Scientist: The target is a DUF458 domain-containing protein from a Planctomycetota bacterium: MWQTLTGDDVPDIAAAVRALCAGGGKAIHIGTDSKQRALSADYVTVIAVLDPGFGGRILYRRERAPRSRSLAEKLFREVALSLEAAGLLQQQGLEAVTVHVDANGDSKHESSRFVGALSGMVVGHGFHVRIKPEAWCATHVADSIAKDEMHRAA

The starting minibinder is: NDEDEVEIEIDEVLSEIDSNGTIIGVVVFRESDGEEYVAVALELPKEAINEDHVDKDLIAKAVQEWLKKR

Predicted starting complex, target first:
């Protein structure tokens, strides 16, 4: 189930994003990050709708899965979840989506081995791509939400 | 002047107002000389977001306070 930042359910994600995009000039960014645990992983996919100069809104979805077996499995699953969300919006006529990938092209990072393949998946599905260090929607926004329970309890 | 205080730049603010009027925000920021984006979820001051603008100076102050507490 998709949710707003304040915890309200969003049963029709495409309708919600369309409403946020009303008036034009909005930008859609999608990213996924995960918190890996001993036996499981929590994946959080974020849709951020930006209104330049006026901030933006977040809609997100949590999914629990078995702990990933490798960095590759983690990264490809994150991108697959982002592409699933992007595809839902595209099917409803929402275009010009940017997908953020939690991988860095700099060879000092282990994830650099996968950047070409991950970026190719995104571009191959018809979306714009961002990688680290500019991939804010995949790197820390989703991670902040994955750790968040304090703000909802207040 | 506190030499430990990190100078930051607010890049994006993604927010909602709950039923009590409390502003919950996810703030995307960088150190002023840094390349890596960082995000934090926190309660924002009431004056930070209104129909006319997002007050990045107030939000930066809130992020600095959060950084001091972690």
């Amino acid at each position: 189930m998709w949710q707003t930042l304040t915890g309200d359910d969003v049963p029709d994600i495409a309708a919600a994003v369309r409403a946020l995009c009303a008036g034009g000039g909005k930008a859609i960014h999608i990213g996924t990050d995960s918190k890996q645990r001993a036996l499981s992983a929590d994946y959080v996919t974020v849709i951020a709708v930006l209104d330049p100069g006026f901030g933006g809104r977040i809609l997100y979805r949590r999914e629990r899965a078995p702990r990933s077996r490798s960095l590759a499995e983690k990264l490809f699953r994150e991108v697959a979840l982002s592409l699933e969300a992007a595809g839902l919006l595209q099917q409803q006529g929402l275009e010009a989506v940017t997908v953020h990938v939690d991988a860095n092209g700099d060879s000092k990072h282990e994830s650099s081995r996968f950047v070409g393949a991950l970026s190719g998946m995104v571009v191959g599905h018809g979306f714009h791509v961002r990688i680290k260090p500019e991939a804010w929607c995949a790197t820390h926004v989703a991670d902040s939400i994955a750790k968040d329970e304090m703000h909802r309890a207040a | 002047n506190d030499e430990d205080e990190v100078e930051i730049e607010i890049d994006e603010v993604l927010s909602e107002i709950d039923s009590n009027g409390t502003i919950i925000g996810v703030v995307v920021f960088r150190e002023s000389d840094g390349e890596e984006y960082v995000a934090v979820a926190l309660e924002l001051p009431k004056e930070a977001i209104n129909e006319d603008h997002v007050d990045k100076d107030l939000i930066a102050k809130a992020v600095q306070e959060w950084l001091k507490k972690r």

Colleague: All structures and outcomes here are computed, and none has been checked by experiment.

Scientist: Round one makes binder edits L14→D, V26→F and Y37→V, one on each strand. What do the original residues touch?

Colleague: L14 rests on target A48, G56 and I58, V26 on target L5 and V141, and Y37 on target E134 and W136, with a backbone hydrogen bond to H140. The variant comes out behind in the prediction, with no reliable pose. Burying aspartate among nonpolar groups may contribute.

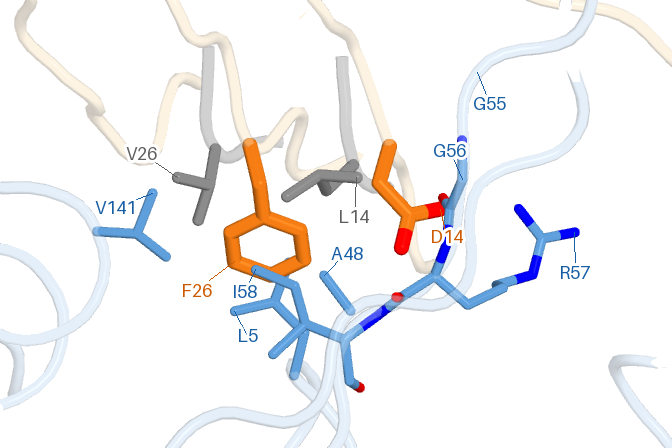
L14→D and V26→F overlaid on the earlier pose near target L5, I58 and V141, with old side chains gray, new ones orange and target residues blue. Throughout, dashed lines are the polar contacts of just the one model drawn; only those that persist from model to model count as bonds in the text.

Scientist: What about V38→S on the third strand, with A41→Y and D52→Y in loops?

Colleague: The originals only graze the target: V38 at H140, A41 at S144 and H151, D52 at F54. The modelled interface improves, giving a new running best. Y41 reaches target L5 and M150 and pairs backbones with H151. The other two add little contact, so Y41 plausibly contributes most.

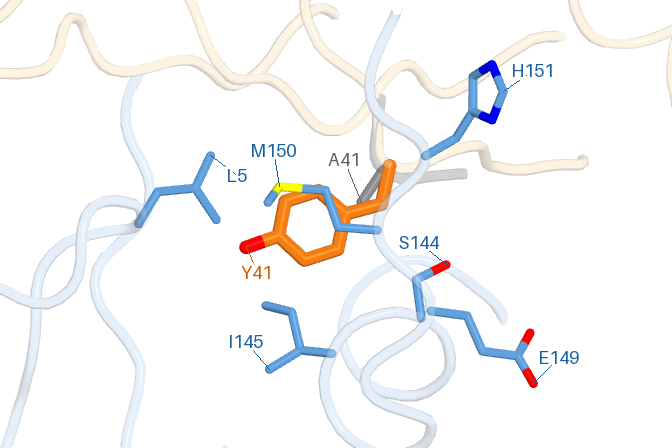
A41→Y near target L5, M150 and H151.

Scientist: Next, E12→D on the first strand and E43→D in a loop?

Colleague: E12 lies against target L50 and W136, while E43 brushes target H151 and A153. Predicted binding diminishes sharply, and no dependable pose emerges. Shorter side chains may lose reach.

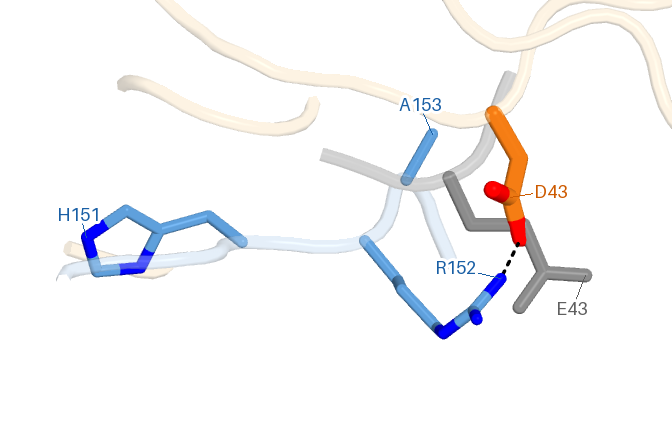
E43→D near target H151, R152 and A153.

Scientist: And I17→G on the first strand, with loop edits Y41→T and L42→D?

Colleague: I17 skims target T6, L42 skims target H151, and Y41 holds its new contacts. This comes out far behind in the prediction, without a credible pose. Losing the ring or loosening the strand with glycine could each matter.

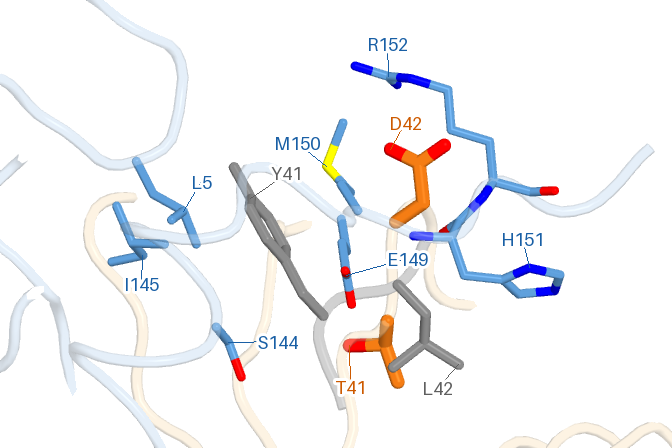
Y41→T and L42→D overlaid on the earlier pose near target L5, M150 and H151.

Scientist: How do E12→T and K56→A fare?

Colleague: E12 covers target L50 and W136, while helix residue K56 has no lasting contact. The modelled interface deteriorates and its placement is uncertain. Threonine may be too short for that patch.

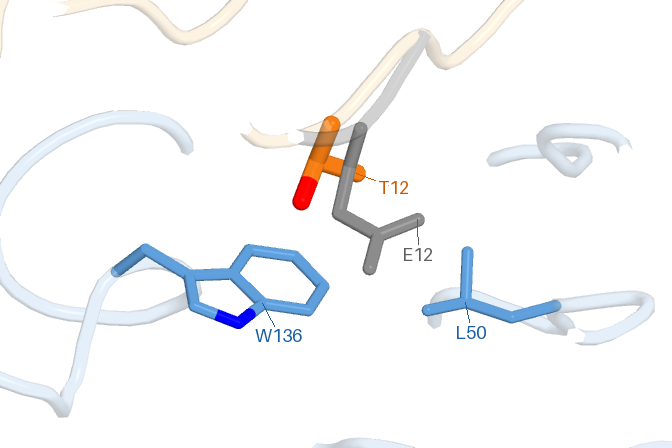
E12→T near target L50 and W136.

Scientist: A39→L alone, on the third strand?

Colleague: A39 sits against target H140. The edit is expected to reduce affinity greatly, and no convincing pose remains. There may be little room beside that target helix.

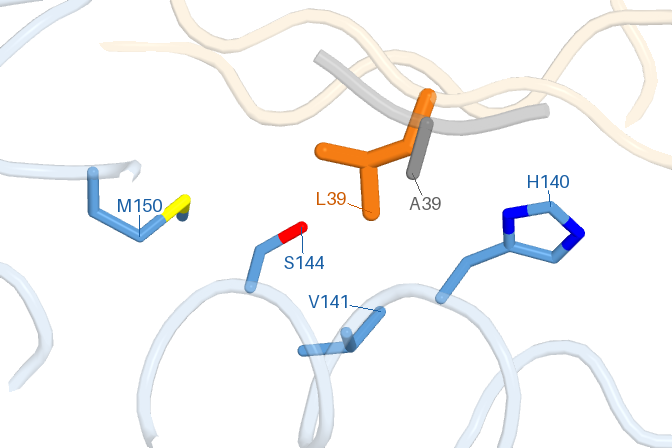
A39→L near target H140, V141 and S144.

Scientist: Then I17→E, Y41→E and loop edit V54→R?

Colleague: I17 grazes target T6, Y41 engages target L5, M150 and H151, and V54 leans on target F54. Together they are predicted to diminish binding. E41 keeps only M150, and R54 hardly reaches F54, suggesting a cost in nonpolar packing.

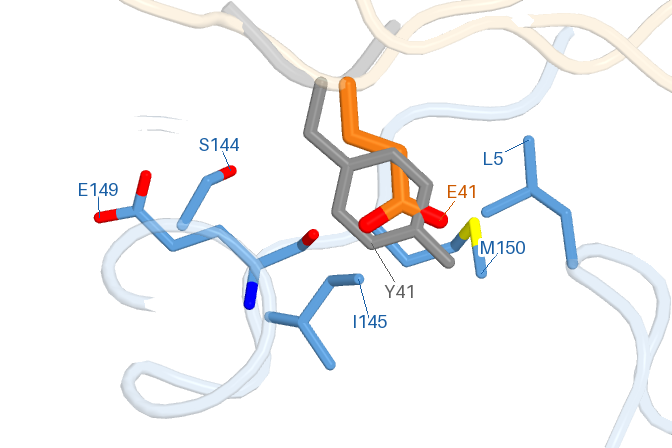
Y41→E near target L5 and M150.

Scientist: What does E12→Y do?

Colleague: E12 still meets target L50 and W136. The variant comes out ahead in the prediction and becomes the running best. Tyrosine keeps both partners, and its ring probably suits them better than a charge does. Binder V13 also gains a backbone hydrogen bond to target F54, and E43 a salt bridge to target R152.

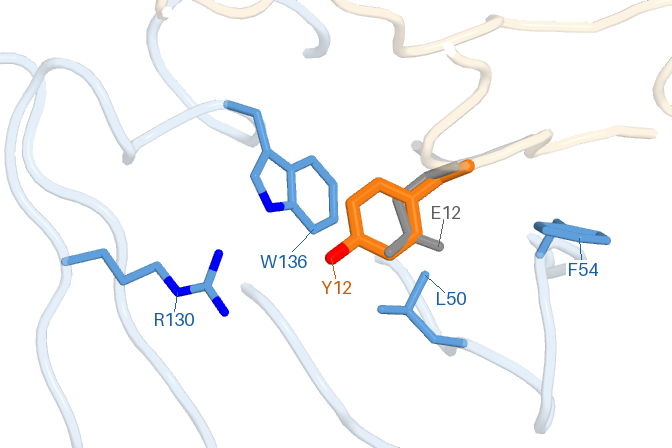
E12→Y near target L50 and W136.

Scientist: And Y12→R?

Colleague: That replaces the ring on target L50 and W136. The modelled interface deteriorates badly. Arginine keeps L50, touches target F54 and hydrogen-bonds to the backbone of G53, but leaves W136. Length alone apparently cannot substitute for the ring.

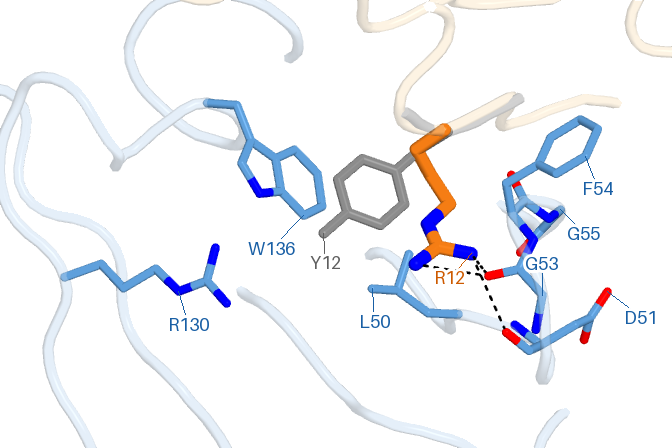
Y12→R near target L50, G53, F54 and W136.

Scientist: Now D11→A on the first strand, Y41→R and E43→I?

Colleague: D11 grazes target F54. Y41 contacts target L5, S144, E149 and M150, E43 pairs with target R152, and both bond to the H151 backbone. The prediction is essentially unchanged, so the running best stays. R41 forms a salt bridge with target D148, while I43 trades its bridge for packing on M150 and R152. Gains and losses may cancel.

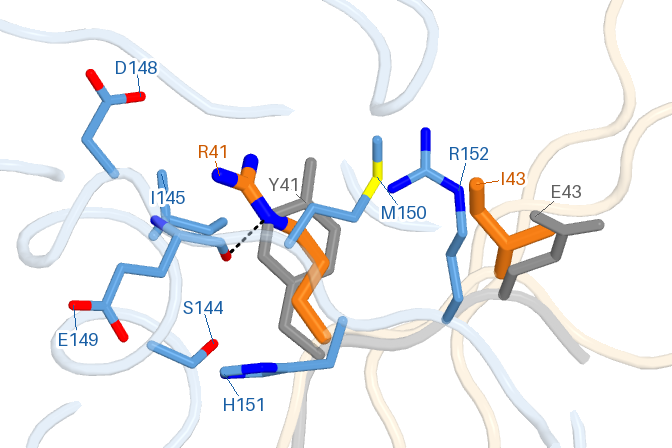
Y41→R and E43→I near target D148, M150 and R152.

Scientist: What of the strand edits V13→T, L14→F and A39→F?

Colleague: V13 pairs backbones with target F54 and G56, L14 contacts target G56, I58 and V141, and A39 meets target H140. Predicted affinity falls steeply. Both new rings touch more residues, but backbone bonds to target F54 and H151 disappear. The bulk may push the binder out of alignment.

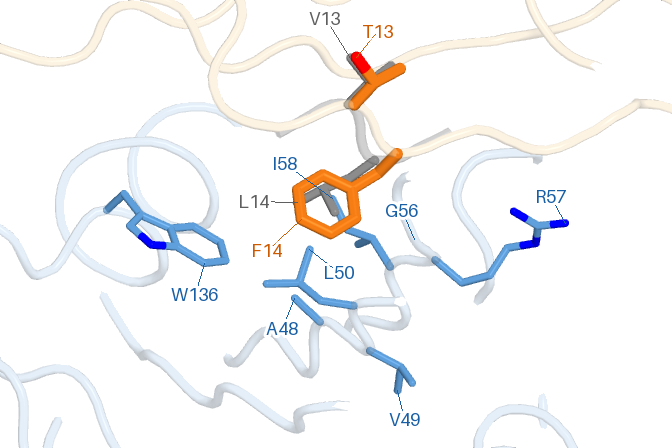
L14→F and V13→T near target L50, G56 and I58.

Scientist: N1→G at the binder's tip, with V26→I?

Colleague: N1 makes no steady contact, and V26 rests on target I58 and V141. This is predicted to boost binding, so both edits carry forward. G1 stays free, while I26 touches target V141, S144 and I145. Its extra carbon likely fills space against the helix.

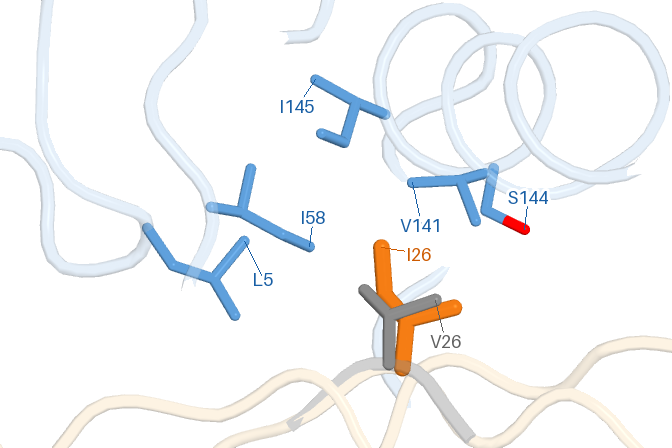
V26→I near target V141, S144 and I145.

Scientist: How about I24→V on the second strand?

Colleague: I24 spans target L5, T6 and M150. The edit comes out behind in the prediction. Valine retains only L5, and binder Y41 loses its backbone bond to target H151. The longer side chain may help seat this region.

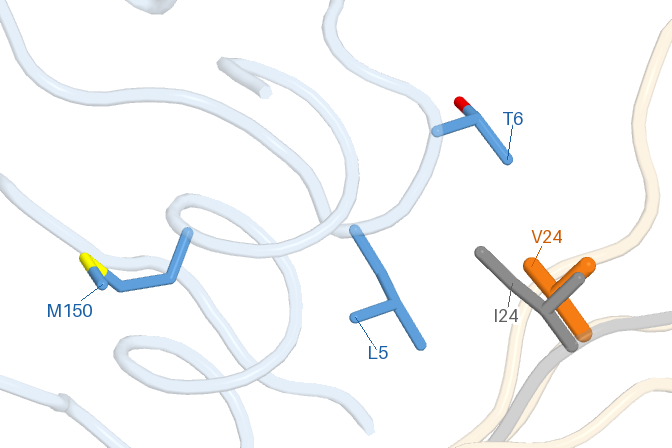
I24→V near target L5, T6 and M150.

Scientist: And D11→A with helix edits K56→Q and K69→I?

Colleague: D11 skims target F54, K56 now lies against it, and K69 brushes target A154. Expected affinity drops. Q56 keeps F54, I69 loses contact, and binder E43 loses its salt bridge. These contacts do not identify the cause.

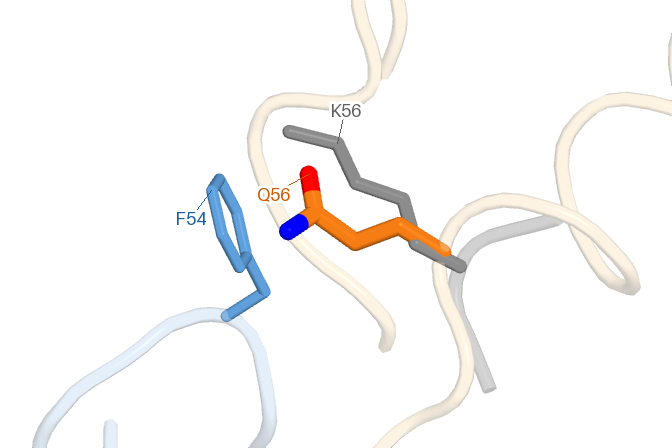
K56→Q near target F54.

Scientist: Next, D11→L, I17→V and E43→D?

Colleague: D11 and I17 just reach target F54 and T6, respectively, while E43 bonds to target H151 and R152. The modelled interface deteriorates markedly. D43 keeps both bonds, though binder D18 loses target T6 and Y41 loses target S144. The size of the drop is unexplained.

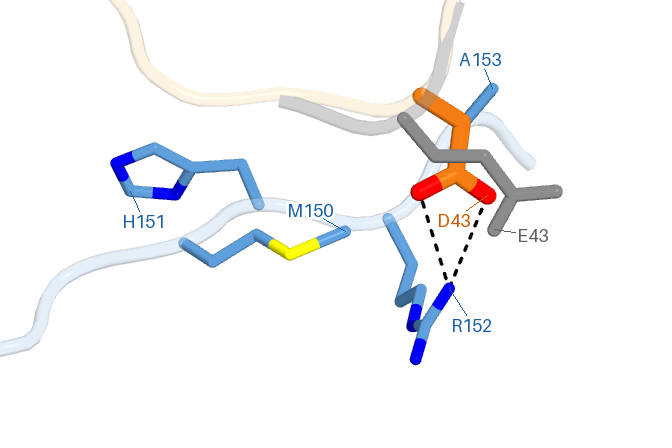
E43→D near target H151 and R152.

Scientist: What happens with strand edits S15→G, E16→D and Y37→N?

Colleague: S15 hydrogen-bonds to target G56 and R57, E16 touches target T6 and forms a salt bridge with R57, and Y37 covers target E134 and W136 while bonding to H140. The variant lands far behind in the prediction. Both links to R57 vanish, along with Y37's packing, probably because the smaller residues cannot sustain them.

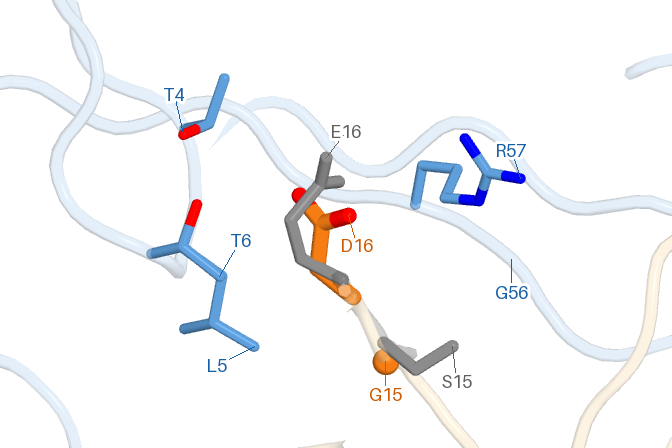
E16→D and S15→G near target T6, G56 and R57.

Scientist: Then G25→A and E31→L on the second strand, with V40→P in the loop?

Colleague: G25 grazes target L5, V40 grazes target H151, and E31 has no steady partner. These are expected to enhance affinity and join the running best. The new residues make little contact, but binder Y12 gains a hydrogen bond to target W136. Alanine and proline may stiffen the backbone helpfully.

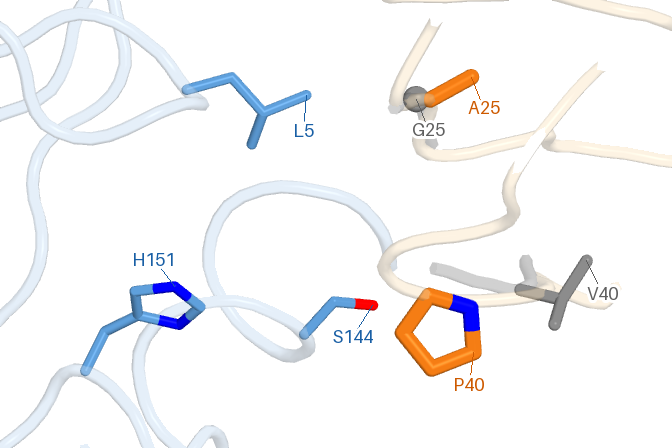
V40→P and G25→A near target L5, S144 and H151.

Scientist: What about Y12→E, with I23→V and I26→F on the second strand?

Colleague: Y12 engages target L50 and W136, I23 has no steady contact, and I26 meets target L5, V141, S144 and I145. Binding is predicted to diminish greatly. E12 loses L50 and the hydrogen bond, F26 swaps I145 for target I58, and binder V13 leaves target F54. Losing the tyrosine probably contributes, given the earlier single edits there.

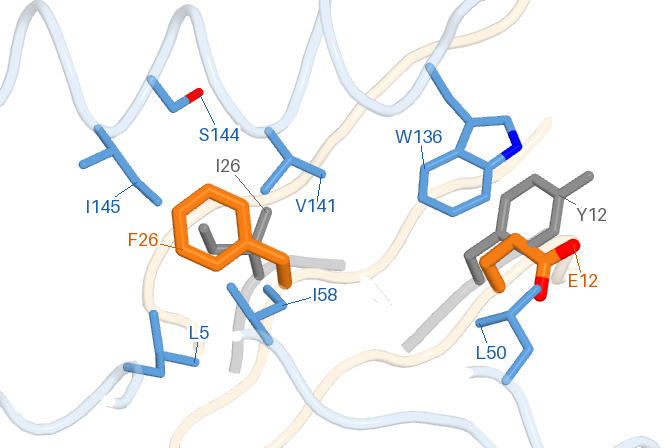
I26→F and Y12→E near target L50, W136 and I145.

Scientist: And E36→D on the third strand, Y41→W and V54→A?

Colleague: E36 touches target H140 with a backbone hydrogen bond, Y41 contacts target L5, D148 and H151, and V54 meets target F54. The modelled interface deteriorates. W41 adds target Y60 and I145 but loses tyrosine's hydrogen bond to D148, and D36 loses its bond too. Extra packing seemingly fails to compensate.

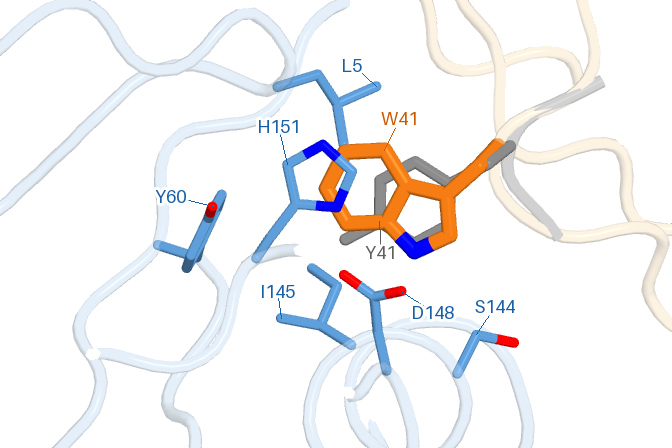
Y41→W near target Y60, I145 and D148.

Scientist: Which design is best overall?

Colleague: The one from round seventeen, with a confidently modelled interface far ahead of the start: GDEDEVEIEIDYVLSEIDSNGTIIAIVVFRLSDGEEYSAPYLELPKEAINEYHVDKDLIAKAVQEWLKKR

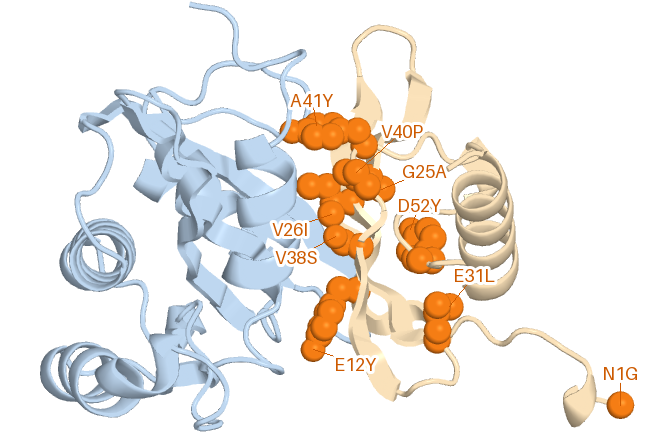
The final complex, with the target pale blue, the binder pale orange and changed side chains as orange spheres.

Scientist: So what does this target want?

Colleague: The predictions favor a binder strand whose positions 13 and 15 pair backbones with target F54 and G56, with leucine at 14 against target I58 and V141 and glutamate at 16 reaching target R57. The clearest preference is tyrosine at 12, over target L50 and W136. They also favor isoleucine at 24 near target T6 and at 26 against the target helix, alanine at 39, and tyrosine at 41 between target L5 and D148, though arginine there appears tolerable alongside other edits.

They disfavor charged or short residues at 12, bulk at 39 and a shorter side chain at 24. Phenylalanine at 14 or 26, aspartate at 43 and glycine in the first strand also look risky, although those appear only in combined edits.